Substitutions in a minibinder against a bacterial transcriptional regulator

The target is a bacterial transcriptional regulator family protein from Hyphomicrobiales, or possibly one domain of it.

Target sequence: MVGILAEAGILEVNGDDNRVSFGKLMYIYGSSYLRENSTLERGKNAVDRLAEQTGETCELCVRHNNRQLIVHTALGSRPLRISSEAGSEIPLPWTASGRVLLSSWSEREIKELFEANDYILPNQRAIDPDSFVTECHSAKSMSTFTTVGLINSFSQCIAAPVTDASGNIEATICFVLPLDIPSSRKSELEDELIATAHKISI

Starting binder sequence: SNVFKQKAEADNGIVLYNLIFFKDPDDDDDDDDDLSLIKYTVIIIENKKTGKLKVYAYNSKNDQIELSEDELEEALSAIQ

The structures and binding effects here are all model predictions, and experiments might show something different.

Step 1. Q: With the starting binder as the template, what do p.Asp11Gly and p.Leu37Pro do? A: They are predicted to be tolerated, with no real gain, so the template stays. Gly11 keeps the backbone hydrogen bond to target Pro79 but loses the salt bridge to target Arg81, which binder Glu9 takes up, perhaps in compensation. Loop residue 37 trades target Pro91 for Trp94 and Ile120 while keeping Asn117.

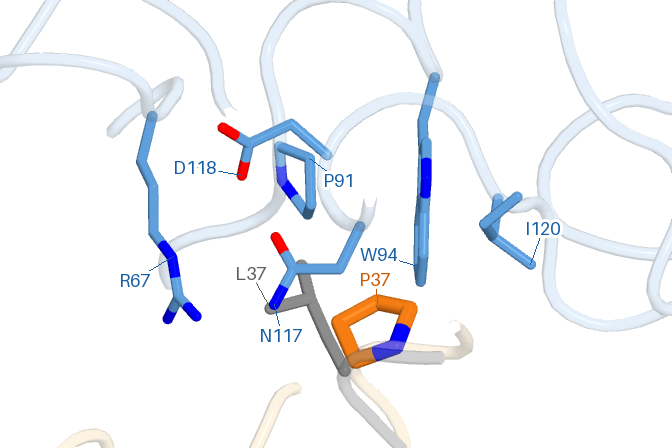
The p.Leu37Pro site, with the old side chain gray, the new one orange, and target residues including Pro91, Trp94 and Asn117 blue. In every panel, a dashed line is a polar contact in that particular model; a bond that most other predictions lack is treated as absent in the text.

Step 2. Q: How does the binder fare with p.Phe4Met and p.Leu37Gly? A: It ranks about level, and neither is kept. In the binder's first strand, Phe4 lies against target Ser84, Ser88 and Ile90, whereas methionine meets Ile90 and Ile151, plausibly preserving a hydrophobic anchor. Gly37 only grazes target Asn117, suggesting that leucine's packing is dispensable.

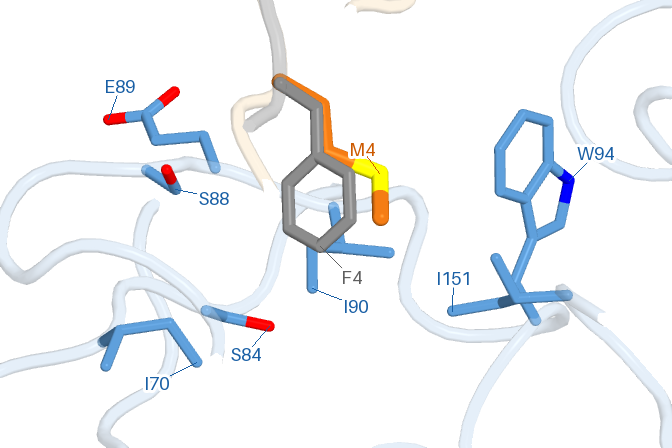
The p.Phe4Met site with target Ser84, Ser88, Ile90 and Ile151.

Step 3. Q: What about p.Phe4Leu, p.Glu9Leu and p.Leu35Phe? A: The combination is predicted to be severely damaging and is dropped. The first strand gives up an aromatic ring and a charge, while a loop near target Asn117 and Ile120 gains bulk. The binder cannot be placed reliably, so there are no new contacts to explain the loss.

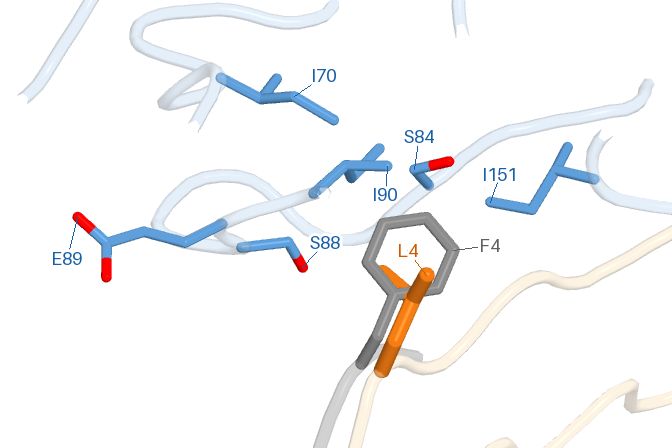
The p.Phe4Leu site with target Ser84, Ser88 and Ile90.

Step 4. Q: Where do p.Gln6Leu and p.Leu37Thr leave the design? A: About equal by the score, so the template stands. Binder Gln6 hydrogen-bonds to target Ser84 and Asn152. Leucine cannot, but it keeps target Ile82 and adds Phe154, so nonpolar packing may offset the lost bonds. Thr37 holds on to target Asn117 but not Pro91.

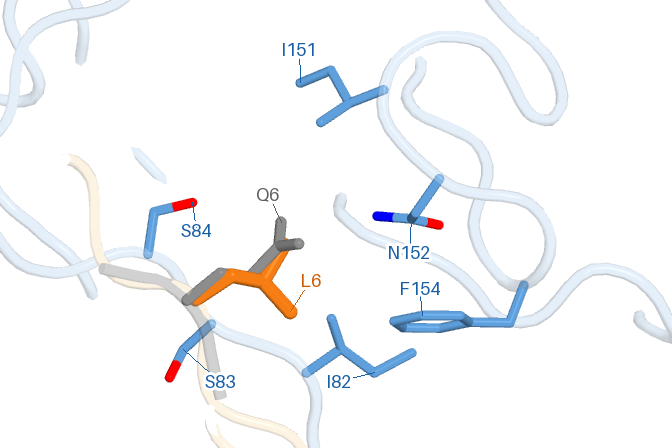
The p.Gln6Leu site with target Ile82, Ser84, Asn152 and Phe154.

Step 5. Q: What follows from p.Asp11Glu, p.Ile20Val and p.Leu37Tyr? A: This design is expected to be a weaker binder and is set aside. Tyr37 adds hydrogen bonds to target Asn117 and Asp118, and Val20, in the second strand, meets target Pro122. However, the longer Glu11 loses both the backbone bond to target Pro79 and the bridge to Arg81, and binder Phe22 leaves target Pro91. These losses may outweigh the gains.

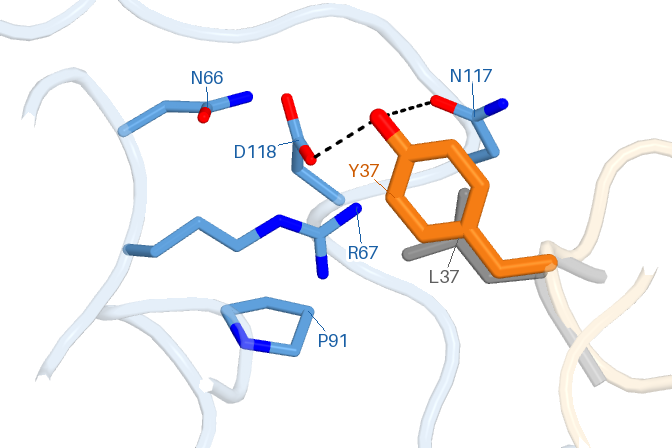
The p.Leu37Tyr site with target Pro91, Asn117 and Asp118.

Step 6. Q: How do p.Ile20Ala and p.Leu35Asn compare with the template? A: They rank far lower and are discarded. Ile20 only brushes target Trp94, Pro122 and Ile151, and alanine makes no lasting contact, while Asn35 settles against target Asn117. Such small shifts do not explain so large a drop.

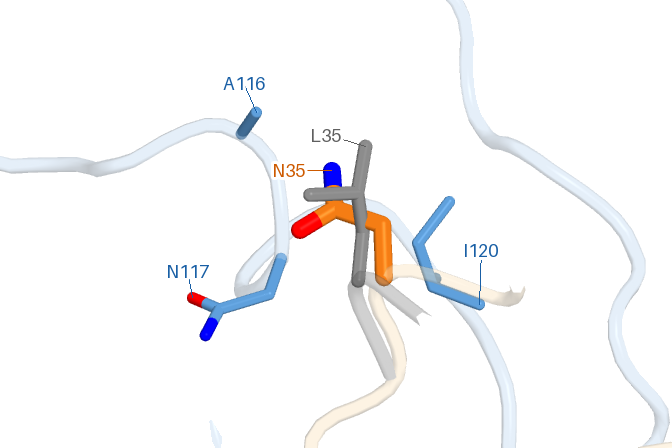
The p.Leu35Asn site with target Ala116, Asn117 and Ile120.

Step 7. Q: What happens with p.Asn18Phe and p.Asn47Asp? A: The pair is predicted to be advantageous and gives the new template. In the second strand, Asn18 scarcely reaches target Ile151 and Asn152, whereas phenylalanine rests against both and against Phe154. Covering this largely hydrophobic patch is a plausible reason, since binder residue 47 makes no lasting target contact in either form, but neither substitution is tested alone.

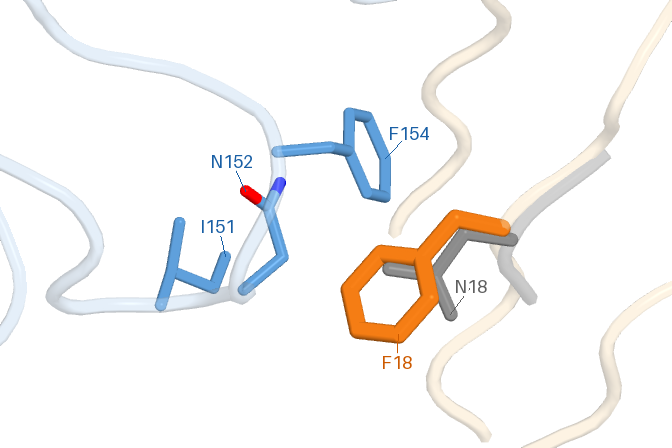
The p.Asn18Phe site with target Ile151, Asn152 and Phe154.

Step 8. Q: What is the effect of p.Val3Asp, p.Ala8Lys and p.Ser60Glu? A: The result is inferior by the score and is not kept. Asp3 remains peripheral, and Glu60 retains the backbone hydrogen bond to target Gln124. Lys8 presses on target Leu80, Ile82 and Phe154, which alanine only skims. A charge beside these nonpolar residues may be costly.

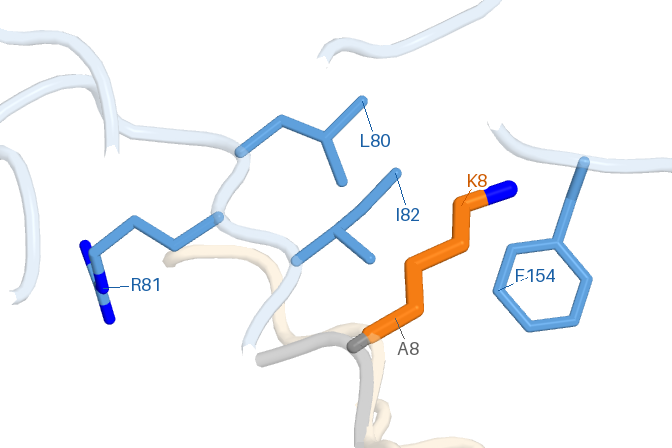
The p.Ala8Lys site with target Leu80, Ile82 and Phe154.

Step 9. Q: And p.Glu9Pro with p.Lys61Thr? A: A much weaker binder is expected, so the template stays. Pro9 keeps a backbone hydrogen bond to target Arg81 and adds packing there, while loop residue Thr61 sits more firmly on target Gln124. Binder Gln6 shifts from target Ile82 to Ser83. Proline may strain the first strand, though the contacts leave the size of the loss unexplained.

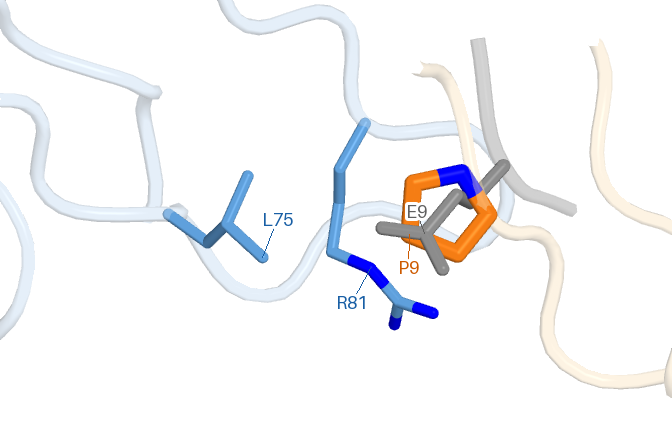
The p.Glu9Pro site with target Leu75 and Arg81.

Step 10. Q: What comes of p.Phe4His, p.Glu9Phe and p.Leu37Ser? A: They rank far below the template and are dropped. A more polar ring replaces the one on target Ile90 and Ile151, and the acid beside target Arg81 disappears. No dependable bound arrangement emerges. As in step 3, binder positions 4 and 9 change together, so their effects cannot be separated.

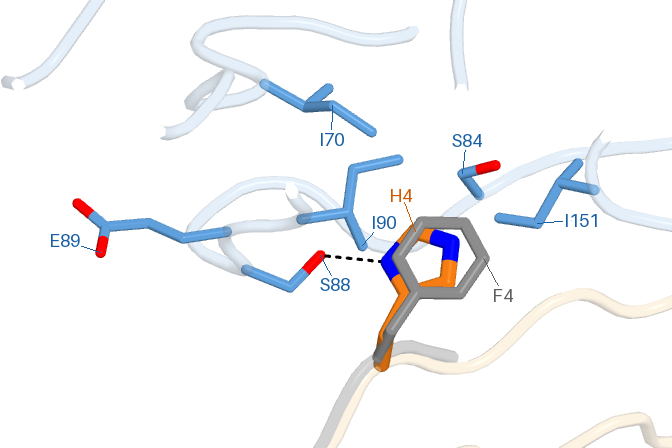
The p.Phe4His site with target Ser84, Ser88, Ile90 and Ile151.

Step 11. Q: How does the design respond to p.Gln6Ser and p.Ala10Arg? A: The pair is predicted to be tolerated, without displacing the template. Ser6 touches target Ser84 but lacks glutamine's hydrogen bonds, and binder Phe18 loses target Ile151. New packing, of binder Arg10 on target Leu80 and binder Ala8 on target Phe154, may balance this.

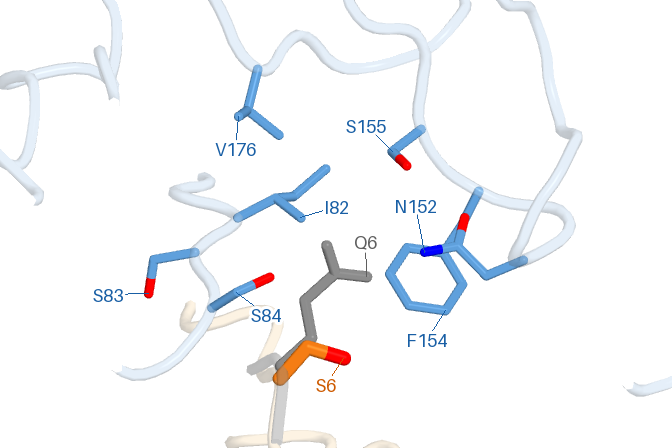
The p.Gln6Ser site with target Ile82, Ser84 and Asn152.

Step 12. Q: What do the loop substitutions p.Asp28Ile and p.Leu35Lys bring? A: The design ranks higher, and both are carried forward. Ile28 gains a faint contact with target Asn117, and Lys35 grazes target Asn117 and Ile120 just as leucine does. The contacts offer little explanation, although reducing the negative charge of this very acidic binder loop could help.

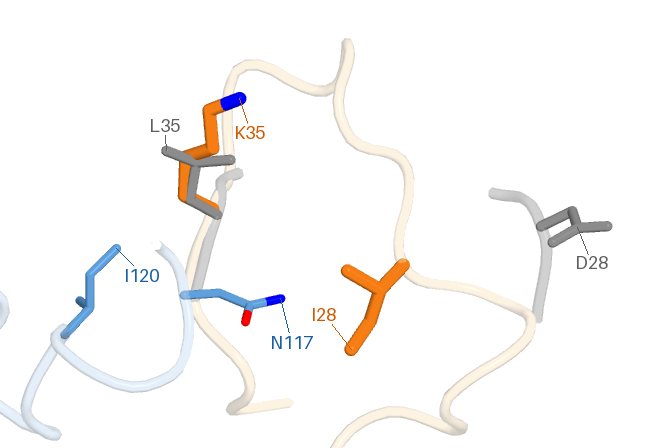
The p.Leu35Lys and p.Asp28Ile sites with target Asn117 and Ile120.

Step 13. Q: Where do p.Ile38Val, p.Tyr58Arg and p.Asp63Glu lead? A: To a design that is superior by the score and becomes the template. The smaller loop residue Val38 keeps target Pro122 but gives up Trp94, while binder residues 58 and 63 have no persistent target contact before or after. The contacts do not reveal the source of the gain.

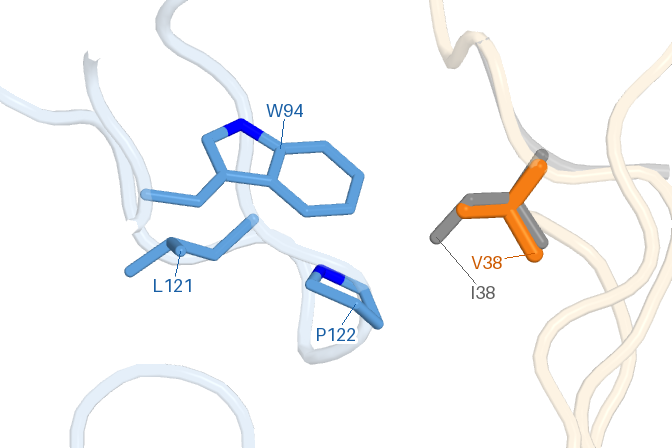
The p.Ile38Val site with target Trp94, Leu121 and Pro122.

Step 14. Q: What about p.Lys7Asn, p.Phe18Ser and p.Ser60His? A: Predicted binding is essentially unchanged, and the template stands. Asn7 and His60 preserve the backbone bonds to target Ser83 and Gln124. Ser18 retains only target Phe154, and binder Lys5 loses its hold on target Glu85. Gains elsewhere may compensate: binder Gln6 hydrogen-bonds to target Ser155, and binder Ile20 and Phe22 meet target Pro122 and Ile90, respectively.

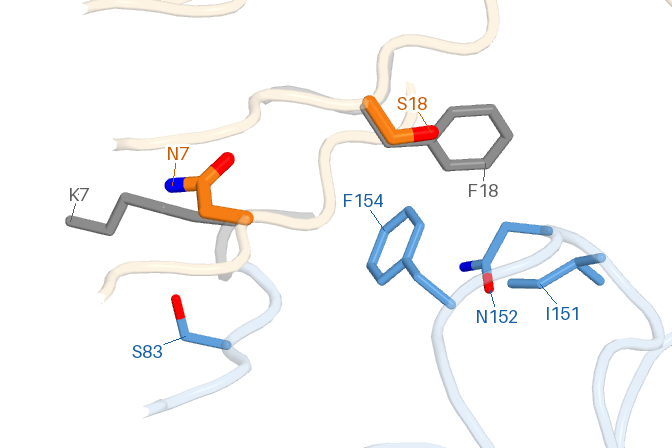
The p.Lys7Asn and p.Phe18Ser sites with target Ser83, Ile151, Asn152 and Phe154.

Step 15. Q: How do p.Glu9Asp, p.Ser36Arg and p.Leu37Thr fare? A: They are predicted to be damaging and are left behind. Asp9 keeps the backbone bond to target Arg81 and adds a salt bridge, Arg36 makes only glancing contacts, and Thr37 loosens on target Asn117. No cause is evident, but an extra salt bridge clearly does not guarantee a higher rank.

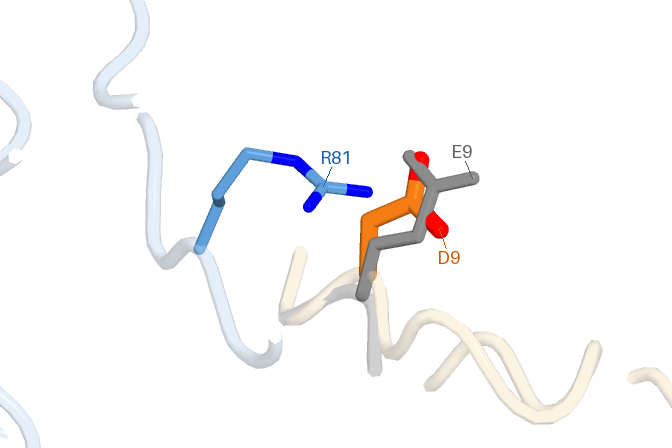
The p.Glu9Asp site with target Arg81.

Step 16. Q: What results from p.Phe18Ser, p.Lys35Thr and p.Leu37Ser? A: The design ranks lower, and the template is retained. Thr35 and Ser37 contact the target much as their predecessors do, but Ser18 loses target Ile151, Asn152 and Phe154 altogether. Uncovering this patch may matter, though the same serine is tolerated in step 14, where it still reaches target Phe154 and has different companions.

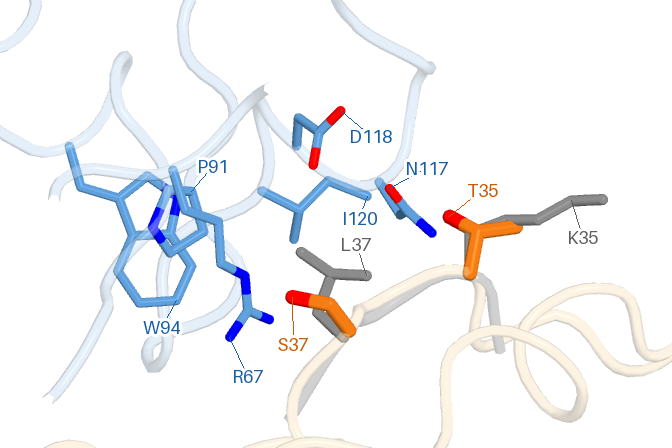
The p.Leu37Ser and p.Lys35Thr sites with target Pro91, Asn117 and Ile120.

The best design is the template from step 13, which carries p.Asn18Phe, p.Asp28Ile, p.Leu35Lys, p.Ile38Val, p.Asn47Asp, p.Tyr58Arg and p.Asp63Glu. It ranks far higher than the start, and its interface is predicted with confidence.

Final binder sequence: SNVFKQKAEADNGIVLYFLIFFKDPDDIDDDDDDKSLVKYTVIIIEDKKTGKLKVYARNSKNEQIELSEDELEEALSAIQ

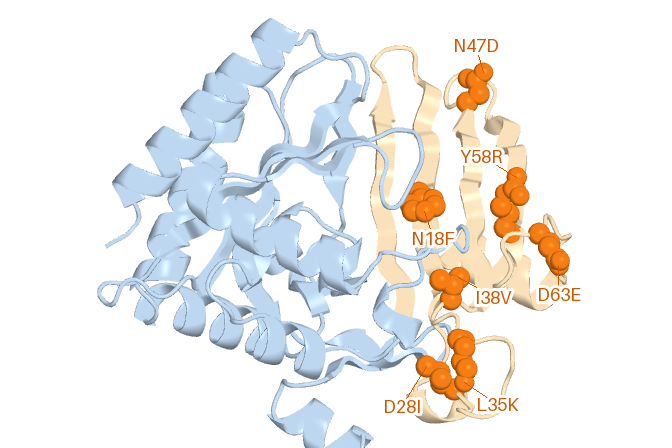
The whole final complex, with the target pale blue, the binder pale orange and side chains that differ from the start as orange spheres.

What does this target want from a binder? The predictions favor an extended segment whose Lys5, Lys7, Glu9 and Asp11 bond backbone to backbone with target Glu85, Ser83, Arg81 and Pro79, with salt bridges from binder Lys5 to target Glu85 and binder Asp11 to target Arg81. They also favor hydrophobic cover: phenylalanine or methionine at binder position 4 over target Ile90, binder Phe18 on target Ile151 and Phe154, and a small residue at binder position 8. Binder Leu16 and Phe22, never varied, add packing on target Phe154 and on Pro91 and Trp94, respectively, while binder Val38 covers target Pro122. Binder positions 6 and 37 accept several kinds of side chain.

The predictions argue for caution in replacing binder Glu9, especially with proline or a hydrophobic residue, shrinking Ile20, lengthening Asp11 or placing lysine at position 8. Each of these appears only in lower-ranking designs, though always alongside other substitutions.